The target was deoxyuridine 5'-triphosphate nucleotidohydrolase from Trichodesmium erythraeum.

Target sequence: MKLKIKKLDELAIIPFYAHKGDAGLDLFSIDESTINPGESKLIHTGISIELPSGTEAQIRPRSGLALKHQITVLNTPGTIDETYRGEIGIILINHGKNSFQVTKRMKIAQMVITSVLSVKVEEVNQLSTTQRDINGFGSTGT

Starting minibinder, 68 residues: QNFMTLEDHRERTLAILAEMGERLGLPEDGEDPPESQSREVSEYQDRFMALSREYLRSQAEKAAAEAQ

The predicted pose of the binder on its target:
Amino acid sequence: MKLKIKKLDELAIIPFYAHKGDAGLDLFSIDESTINPGESKLIHTGISIELPSGTEAQIRPRSGLALKHQITVLNTPGTIDETYRGEIGIILINHGKNSFQVTKRMKIAQMVITSVLSVKVEEVNQLSTTQRDINGFGSTGT
Amino acid sequence: QNFMTLEDHRERTLAILAEMGERLGLPEDGEDPPESQSREVSEYQDRFMALSREYLRSQAEKAAAEAQ
């Protein structure tokens, strides 16, 4: 399957897996910005994507920034679904005590592509029995 | 009903980061944890995402409650 990528800005860097077997594609900033303690800011990547059918994308923190600078991400889950064609933006939040400088072409996050299961919903009167169901349900206040 | 505040999100995030740093050590400036730690890193990433999902859901519920 292929992830299609469109550059929206000449500064954009095309996402790639840094190492074989990596779960996420590196994402890079086109912005220069300061994120003060307690602030969150939208950082632009200068790209838009077309996801393969039956997939979604999730923005995750860059682990080094999280560990060293307490910079994590606050992106809404499911924001990048199969139909999204807008620019990929990263909402960074600074939980640290020091201002953090975002520079152009800085690696700031990762994007993980995952499959999305589609199910047919069926209402039933009974569910199958399991060992956990026998032991766990109703124990707290009936 | 208690809603998760930004300060609650911060405190929980920092606690996860402290645990992660203690278990994995801190990478050098500009680096990420080595590939040999990829499984552990993935576990912490899942926890960050679950926490952010909880926070954002709580904020949406708070906004809905205040709009009524």

Nothing was measured at the bench, and every structure and binding outcome here was computed.

The first step put glutamine in place of binder Leu6, leucine in place of Pro33, glutamine in place of Glu35 and alanine in place of Ser42. The variant's predicted affinity rose above the starting design's. Gln6 gained a hydrogen bond to the backbone of target Gly38, while Leu33 kept proline's packing against target Ser63 and Leu67 and added a backbone hydrogen bond to that serine. Glu35 had sat near the like-charged target Asp22, whereas neutral Gln35 bonded to the backbone of target Lys20. Ala42 only grazed target Arg60. No single change could be credited, and all four entered the template, the best design so far and the basis for further changes.

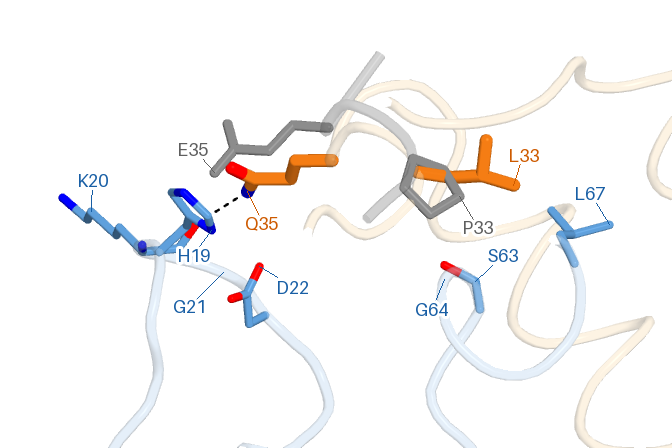
Glutamine in place of Glu35 and leucine in place of Pro33, with old side chains gray, new ones orange and target residues, including Lys20, Asp22 and Ser63, blue. Dashes in these pictures mark polar contacts in a single prediction; the text follows the consensus of the predictions, so the two can differ.

The second step put leucine in place of Gly25, tyrosine in place of Asp29, isoleucine in place of Asp32 and threonine in place of Leu56. The predicted consequence was greatly weakened binding. In the template, Asp29 had formed a salt bridge with target Lys68, and Asp32 with target Arg62 and Lys107. Removing both acids from this basic patch was a plausible cause, but the variant could not be placed reliably enough to tell.

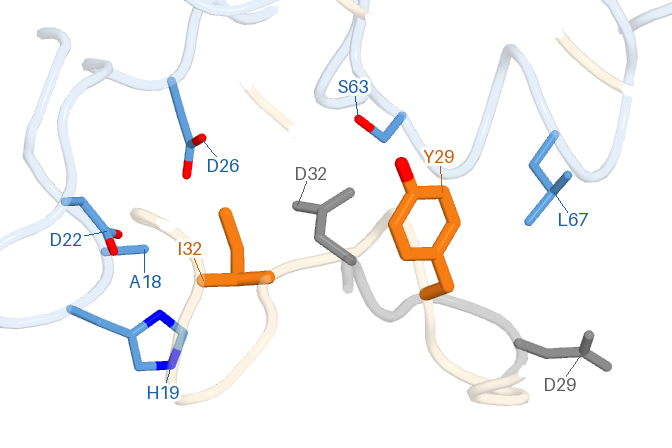
Isoleucine in place of Asp32 and tyrosine in place of Asp29, with the old binder overlaid on the new pose near target His19, Asp22 and Leu67.

With aspartate in place of Leu26, alanine in place of Asp32 and arginine in place of Ala42, the binder was predicted to underperform the template by a wide margin. Asp26 gave up leucine's packing against target Leu67, and Ala32 lost the salt bridges. Arg42 hydrogen-bonded to target Gln58 but brought positive charge close to target Arg60. Any of the three could have contributed.

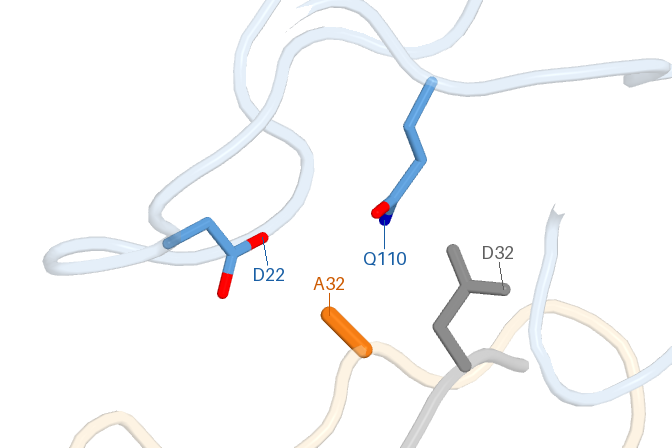
Alanine in place of Asp32, with the old binder overlaid on the new pose near target Asp22 and Gln110.

The variant with lysine in place of Pro27, threonine in place of Ser52 and leucine in place of Arg53 was computed to bind far less tightly than the template. Pro27 had rested against target Leu67 and Lys68, but lysine found no lasting partner, and the nearby binder residues Asp29 and Gly30 lost their links to target Lys68 and Arg62. Thr52 dropped serine's hydrogen bond to the backbone of target Val73. New packing by Leu53 against target Thr76 and Pro77 evidently did not compensate.

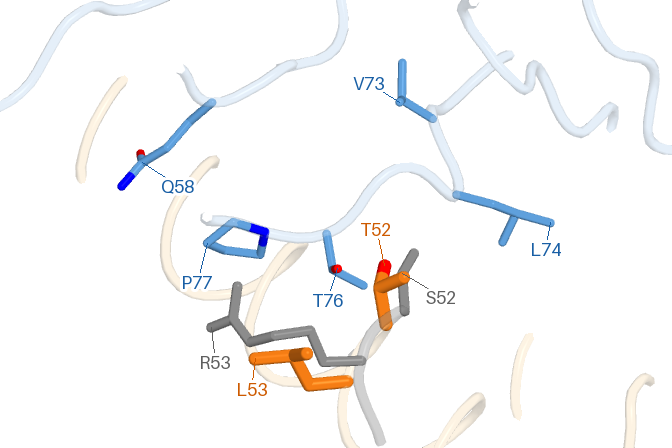
Threonine in place of Ser52 and leucine in place of Arg53, beside target Val73, Leu74, Thr76 and Pro77.

For tryptophan in place of Met20, the prediction was simply worse binding. Methionine had touched target Leu67, and the larger ring also reached target Ser63 and Ala66. Elsewhere, however, binder Pro27 and Gln35 lost their hydrogen bonds, suggesting that the bulk unsettled the binder's loop.

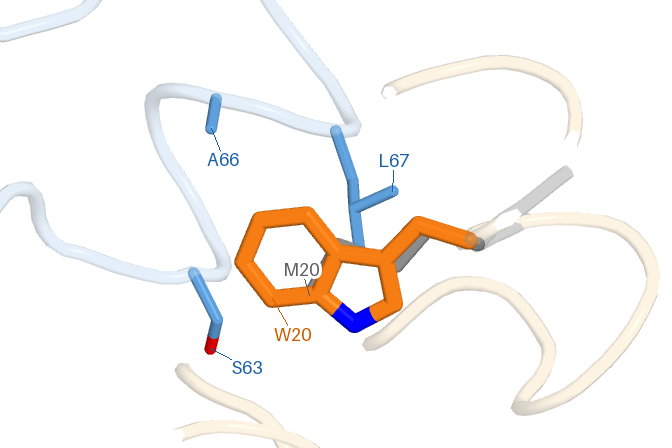
Tryptophan in place of Met20, beside target Ser63, Ala66 and Leu67.

The sixth step put glutamine in place of Arg10, and modelled affinity stayed about level with the template's. Both side chains lay against target His95 and hydrogen-bonded to its backbone, so the positive charge appeared dispensable. The template kept arginine.

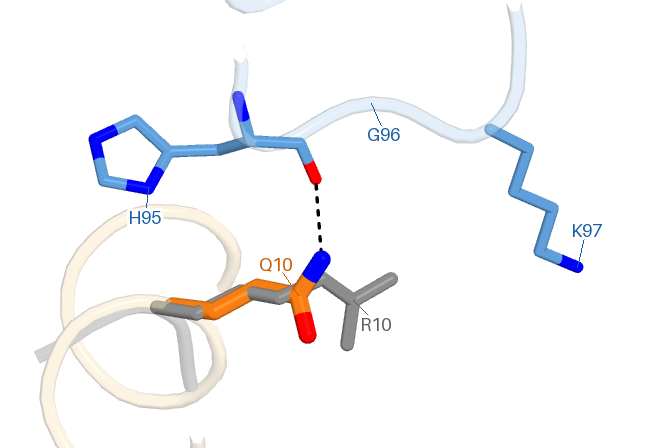
Glutamine in place of Arg10, beside target His95, Gly96 and Lys97.

The seventh step combined histidine in place of Asn2, glutamate in place of Asp32, proline in place of Gln35 and glutamate in place of Gln45. The computed consequence was weakened binding. Binder position 2 stayed out of steady contact, Glu32 kept the salt bridge to target Arg62 but not Lys107, and Pro35 lost glutamine's hydrogen bond. Glu45 paired with target Arg60 while giving up hydrogen bonds to target Gln110 and the backbone of target Pro61. These trades could not be weighed separately.

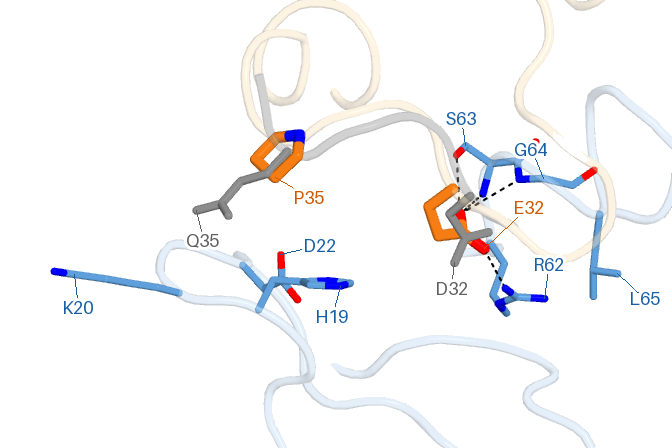
Glutamate in place of Asp32 and proline in place of Gln35, near target Asp22, Arg62, Ser63 and Gly64.

With serine in place of Arg10, arginine in place of Gln35 and serine in place of Leu56, the binder roughly matched the template in predicted affinity. Ser10 still hydrogen-bonded to target His95, and Arg35 gained a salt bridge to target Asp22. Against that, Ser56 lost leucine's contact with target Leu74, and binder Gln6, Pro27 and Ser52 lost hydrogen bonds. Gains and losses may have cancelled, and the template stood.

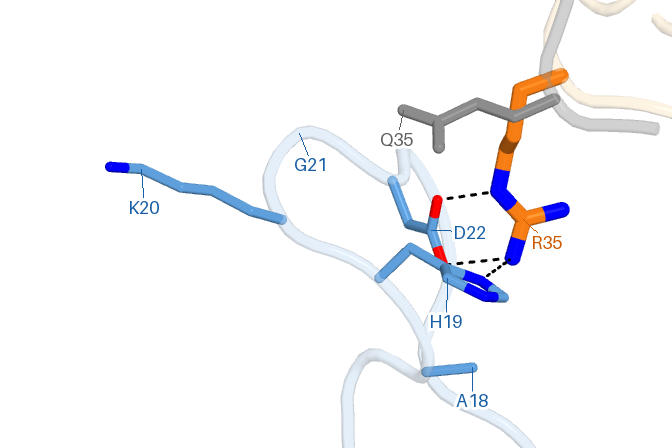
Arginine in place of Gln35, beside target His19 and Asp22.

The variant with methionine in place of Phe48 was predicted to bind slightly more tightly and became the template. Packing at this second-helix position moved from target Pro61 to Ala66, while binder Tyr55 lost contact with target Leu74. A flexible side chain may have fitted more easily than the ring, though the contacts did not clearly explain the gain.

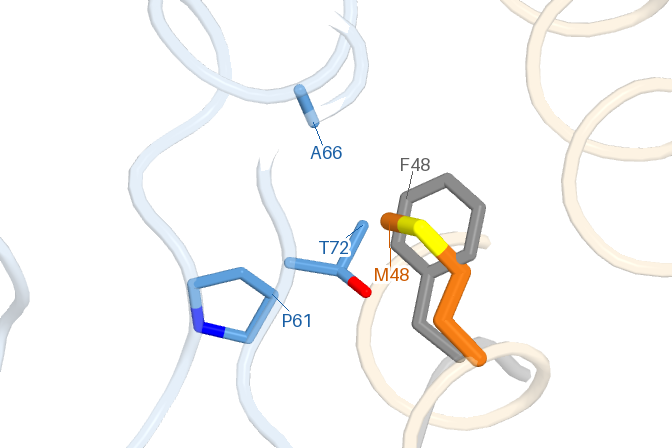
Methionine in place of Phe48, among target Pro61, Ala66 and Thr72.

For tyrosine in place of His9, leucine in place of Met48 and alanine in place of Ser52, the prediction was slightly better binding, and all three were carried forward. On the first helix, His9 had reached only target His95, whereas the larger Tyr9 also covered target Leu74 and Ile93. Leu48 settled against target Thr72 instead of Ala66, and Ala52 gave up the hydrogen bond to target Val73. Wider hydrophobic coverage was a reasonable explanation, although no change was tested alone.

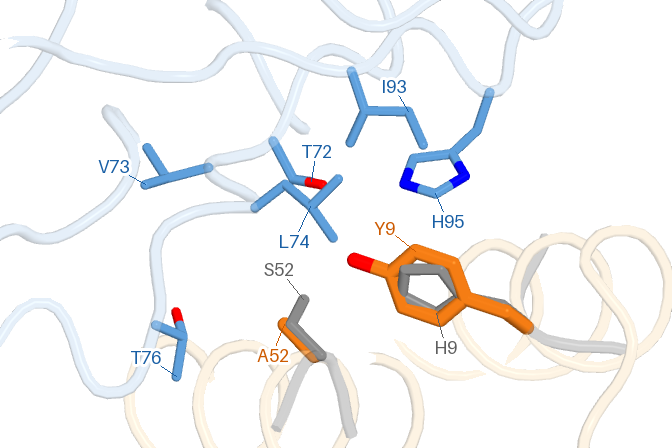
Tyrosine in place of His9 and alanine in place of Ser52, near target Val73, Leu74, Ile93 and His95.

The eleventh step put tyrosine in place of Leu33, threonine in place of Gln35 and histidine in place of Leu56. Expected affinity sank far below the template's. Tyr33 kept leucine's contacts, Thr35 moved its hydrogen bonding from the target backbone to target Asp22, and His56 added hydrogen bonds to target Leu74 and Thr76. Those contacts explained little. The cost may have arisen elsewhere, as binder Leu17 parted from target Gln70 and binder Pro27 from target Lys68.

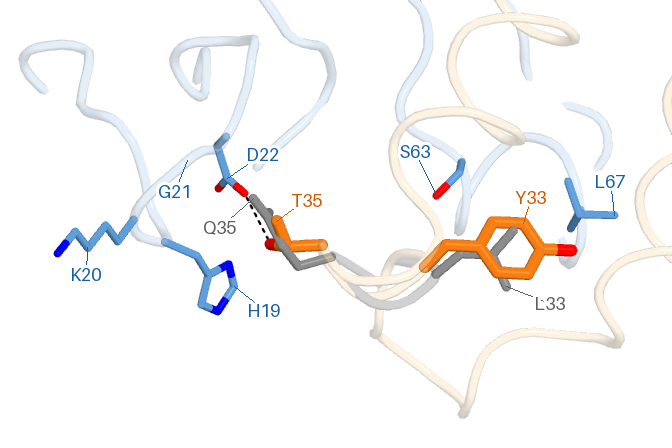
Threonine in place of Gln35 and tyrosine in place of Leu33, near target Asp22, Ser63 and Leu67.

The twelfth step brought serine in place of Tyr9, methionine in place of Leu17, alanine in place of Leu26 and serine in place of Leu33. The modelled consequence was much weaker binding, with no dependable placement on the target. Leu17 had lain against target Ala66 and Gln70, and the other changes shrank side chains that had covered target Leu67, Leu74 and Ile93. Lost hydrophobic packing was therefore a possible cause.

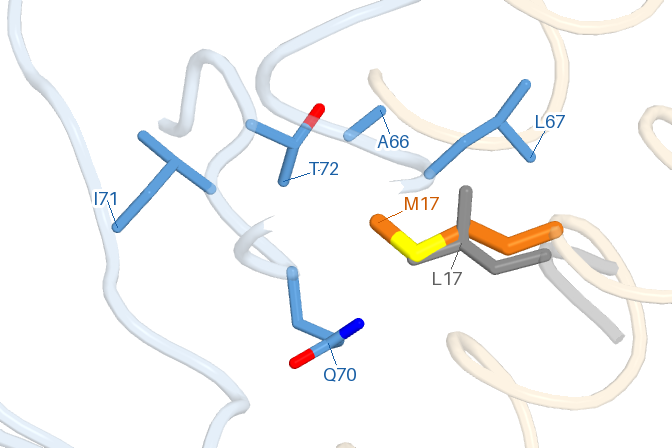
Methionine in place of Leu17, near target Ala66, Leu67 and Gln70.

With valine in place of binder Gly21, tyrosine in place of both Gly25 and Gln35, and histidine in place of Ala52, the design was predicted to fall far short of the template. Its pose was too uncertain to read. The glycines had skimmed target Leu67, Ala52 had brushed target Val73 and Leu74, and Gln35 had bonded to the target backbone. Larger residues may have crowded these sites or distorted the loop.

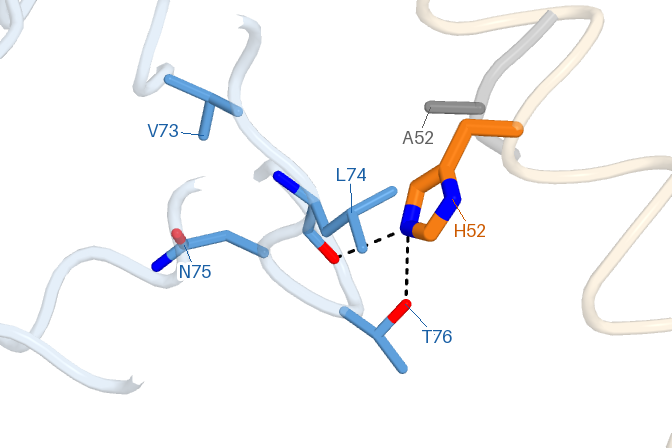
Histidine in place of Ala52, near target Val73, Leu74 and Thr76.

The fourteenth step tried proline in place of Gln35 alone, and predicted affinity stayed about level with the template's. Hydrogen bonds to the backbone of target Lys20 and Gly21 gave way to packing against target His19. This suggested that proline had not driven the seventh step's decline, although the template had changed since then. Gln35 was retained.

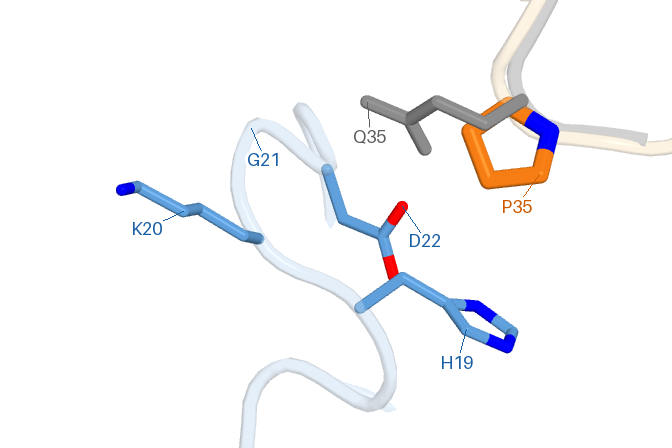
Proline in place of Gln35, beside target His19, Lys20 and Gly21.

The fifteenth step put asparagine in place of Arg10, histidine in place of Leu14, and tyrosine in place of both Asp46 and Met49. The predicted consequence was sharply weakened binding. Asn10 still engaged target His95, as His14 now did too, and Tyr49 extended beyond target Arg60 to Gln58 and Gly78. Tyr46, however, could only lie against target Arg60, where aspartate had formed a salt bridge. That loss, or crowding by the two rings, may have outweighed the added contacts.

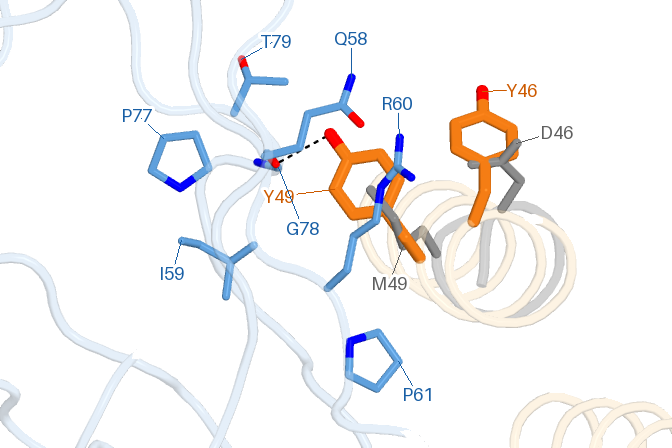
Tyrosine in place of both Met49 and Asp46, near target Gln58, Arg60 and Gly78.

The best design was the template from the tenth step, predicted to bind far better than the start. It carried Gln6, Tyr9, Leu33, Gln35, Ala42, Leu48 and Ala52.

Final sequence: QNFMTQEDYRERTLAILAEMGERLGLPEDGEDLPQSQSREVAEYQDRLMALAREYLRSQAEKAAAEAQ

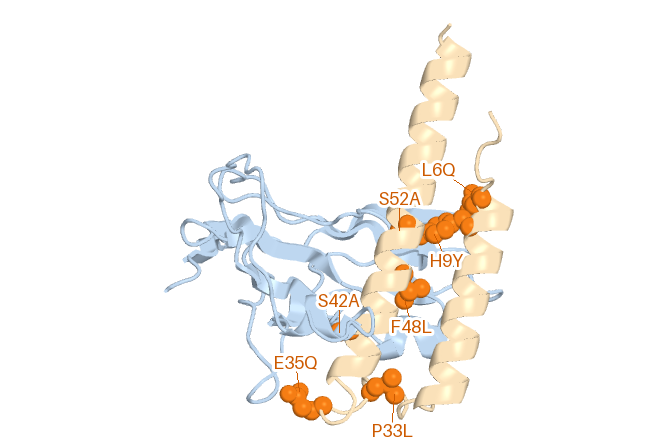
The final complex, with the target pale blue, the binder pale orange and side chains that differ from the start as orange spheres.

Overall, the predictions favored acids facing the target's basic residues: binder Asp29 at target Lys68, Asp32 at target Arg62 and Asp46 at target Arg60. They also favored moderately sized nonpolar side chains around target Ala66 and Leu67, supplied by binder Leu17, Met20, Leu26, Pro27 and Leu33. Both preferences rested mostly on combined changes. Smaller gains came with methionine at binder position 48, and then with leucine there alongside Tyr9 and Ala52. Binder position 10 tolerated another hydrogen-bond donor to target His95, and position 35 accepted glutamine or proline. The predictions disfavored designs that removed the acids, stripped packing from target Leu67, set like charges together or put bulky residues at binder positions 20, 21, 25 or 52.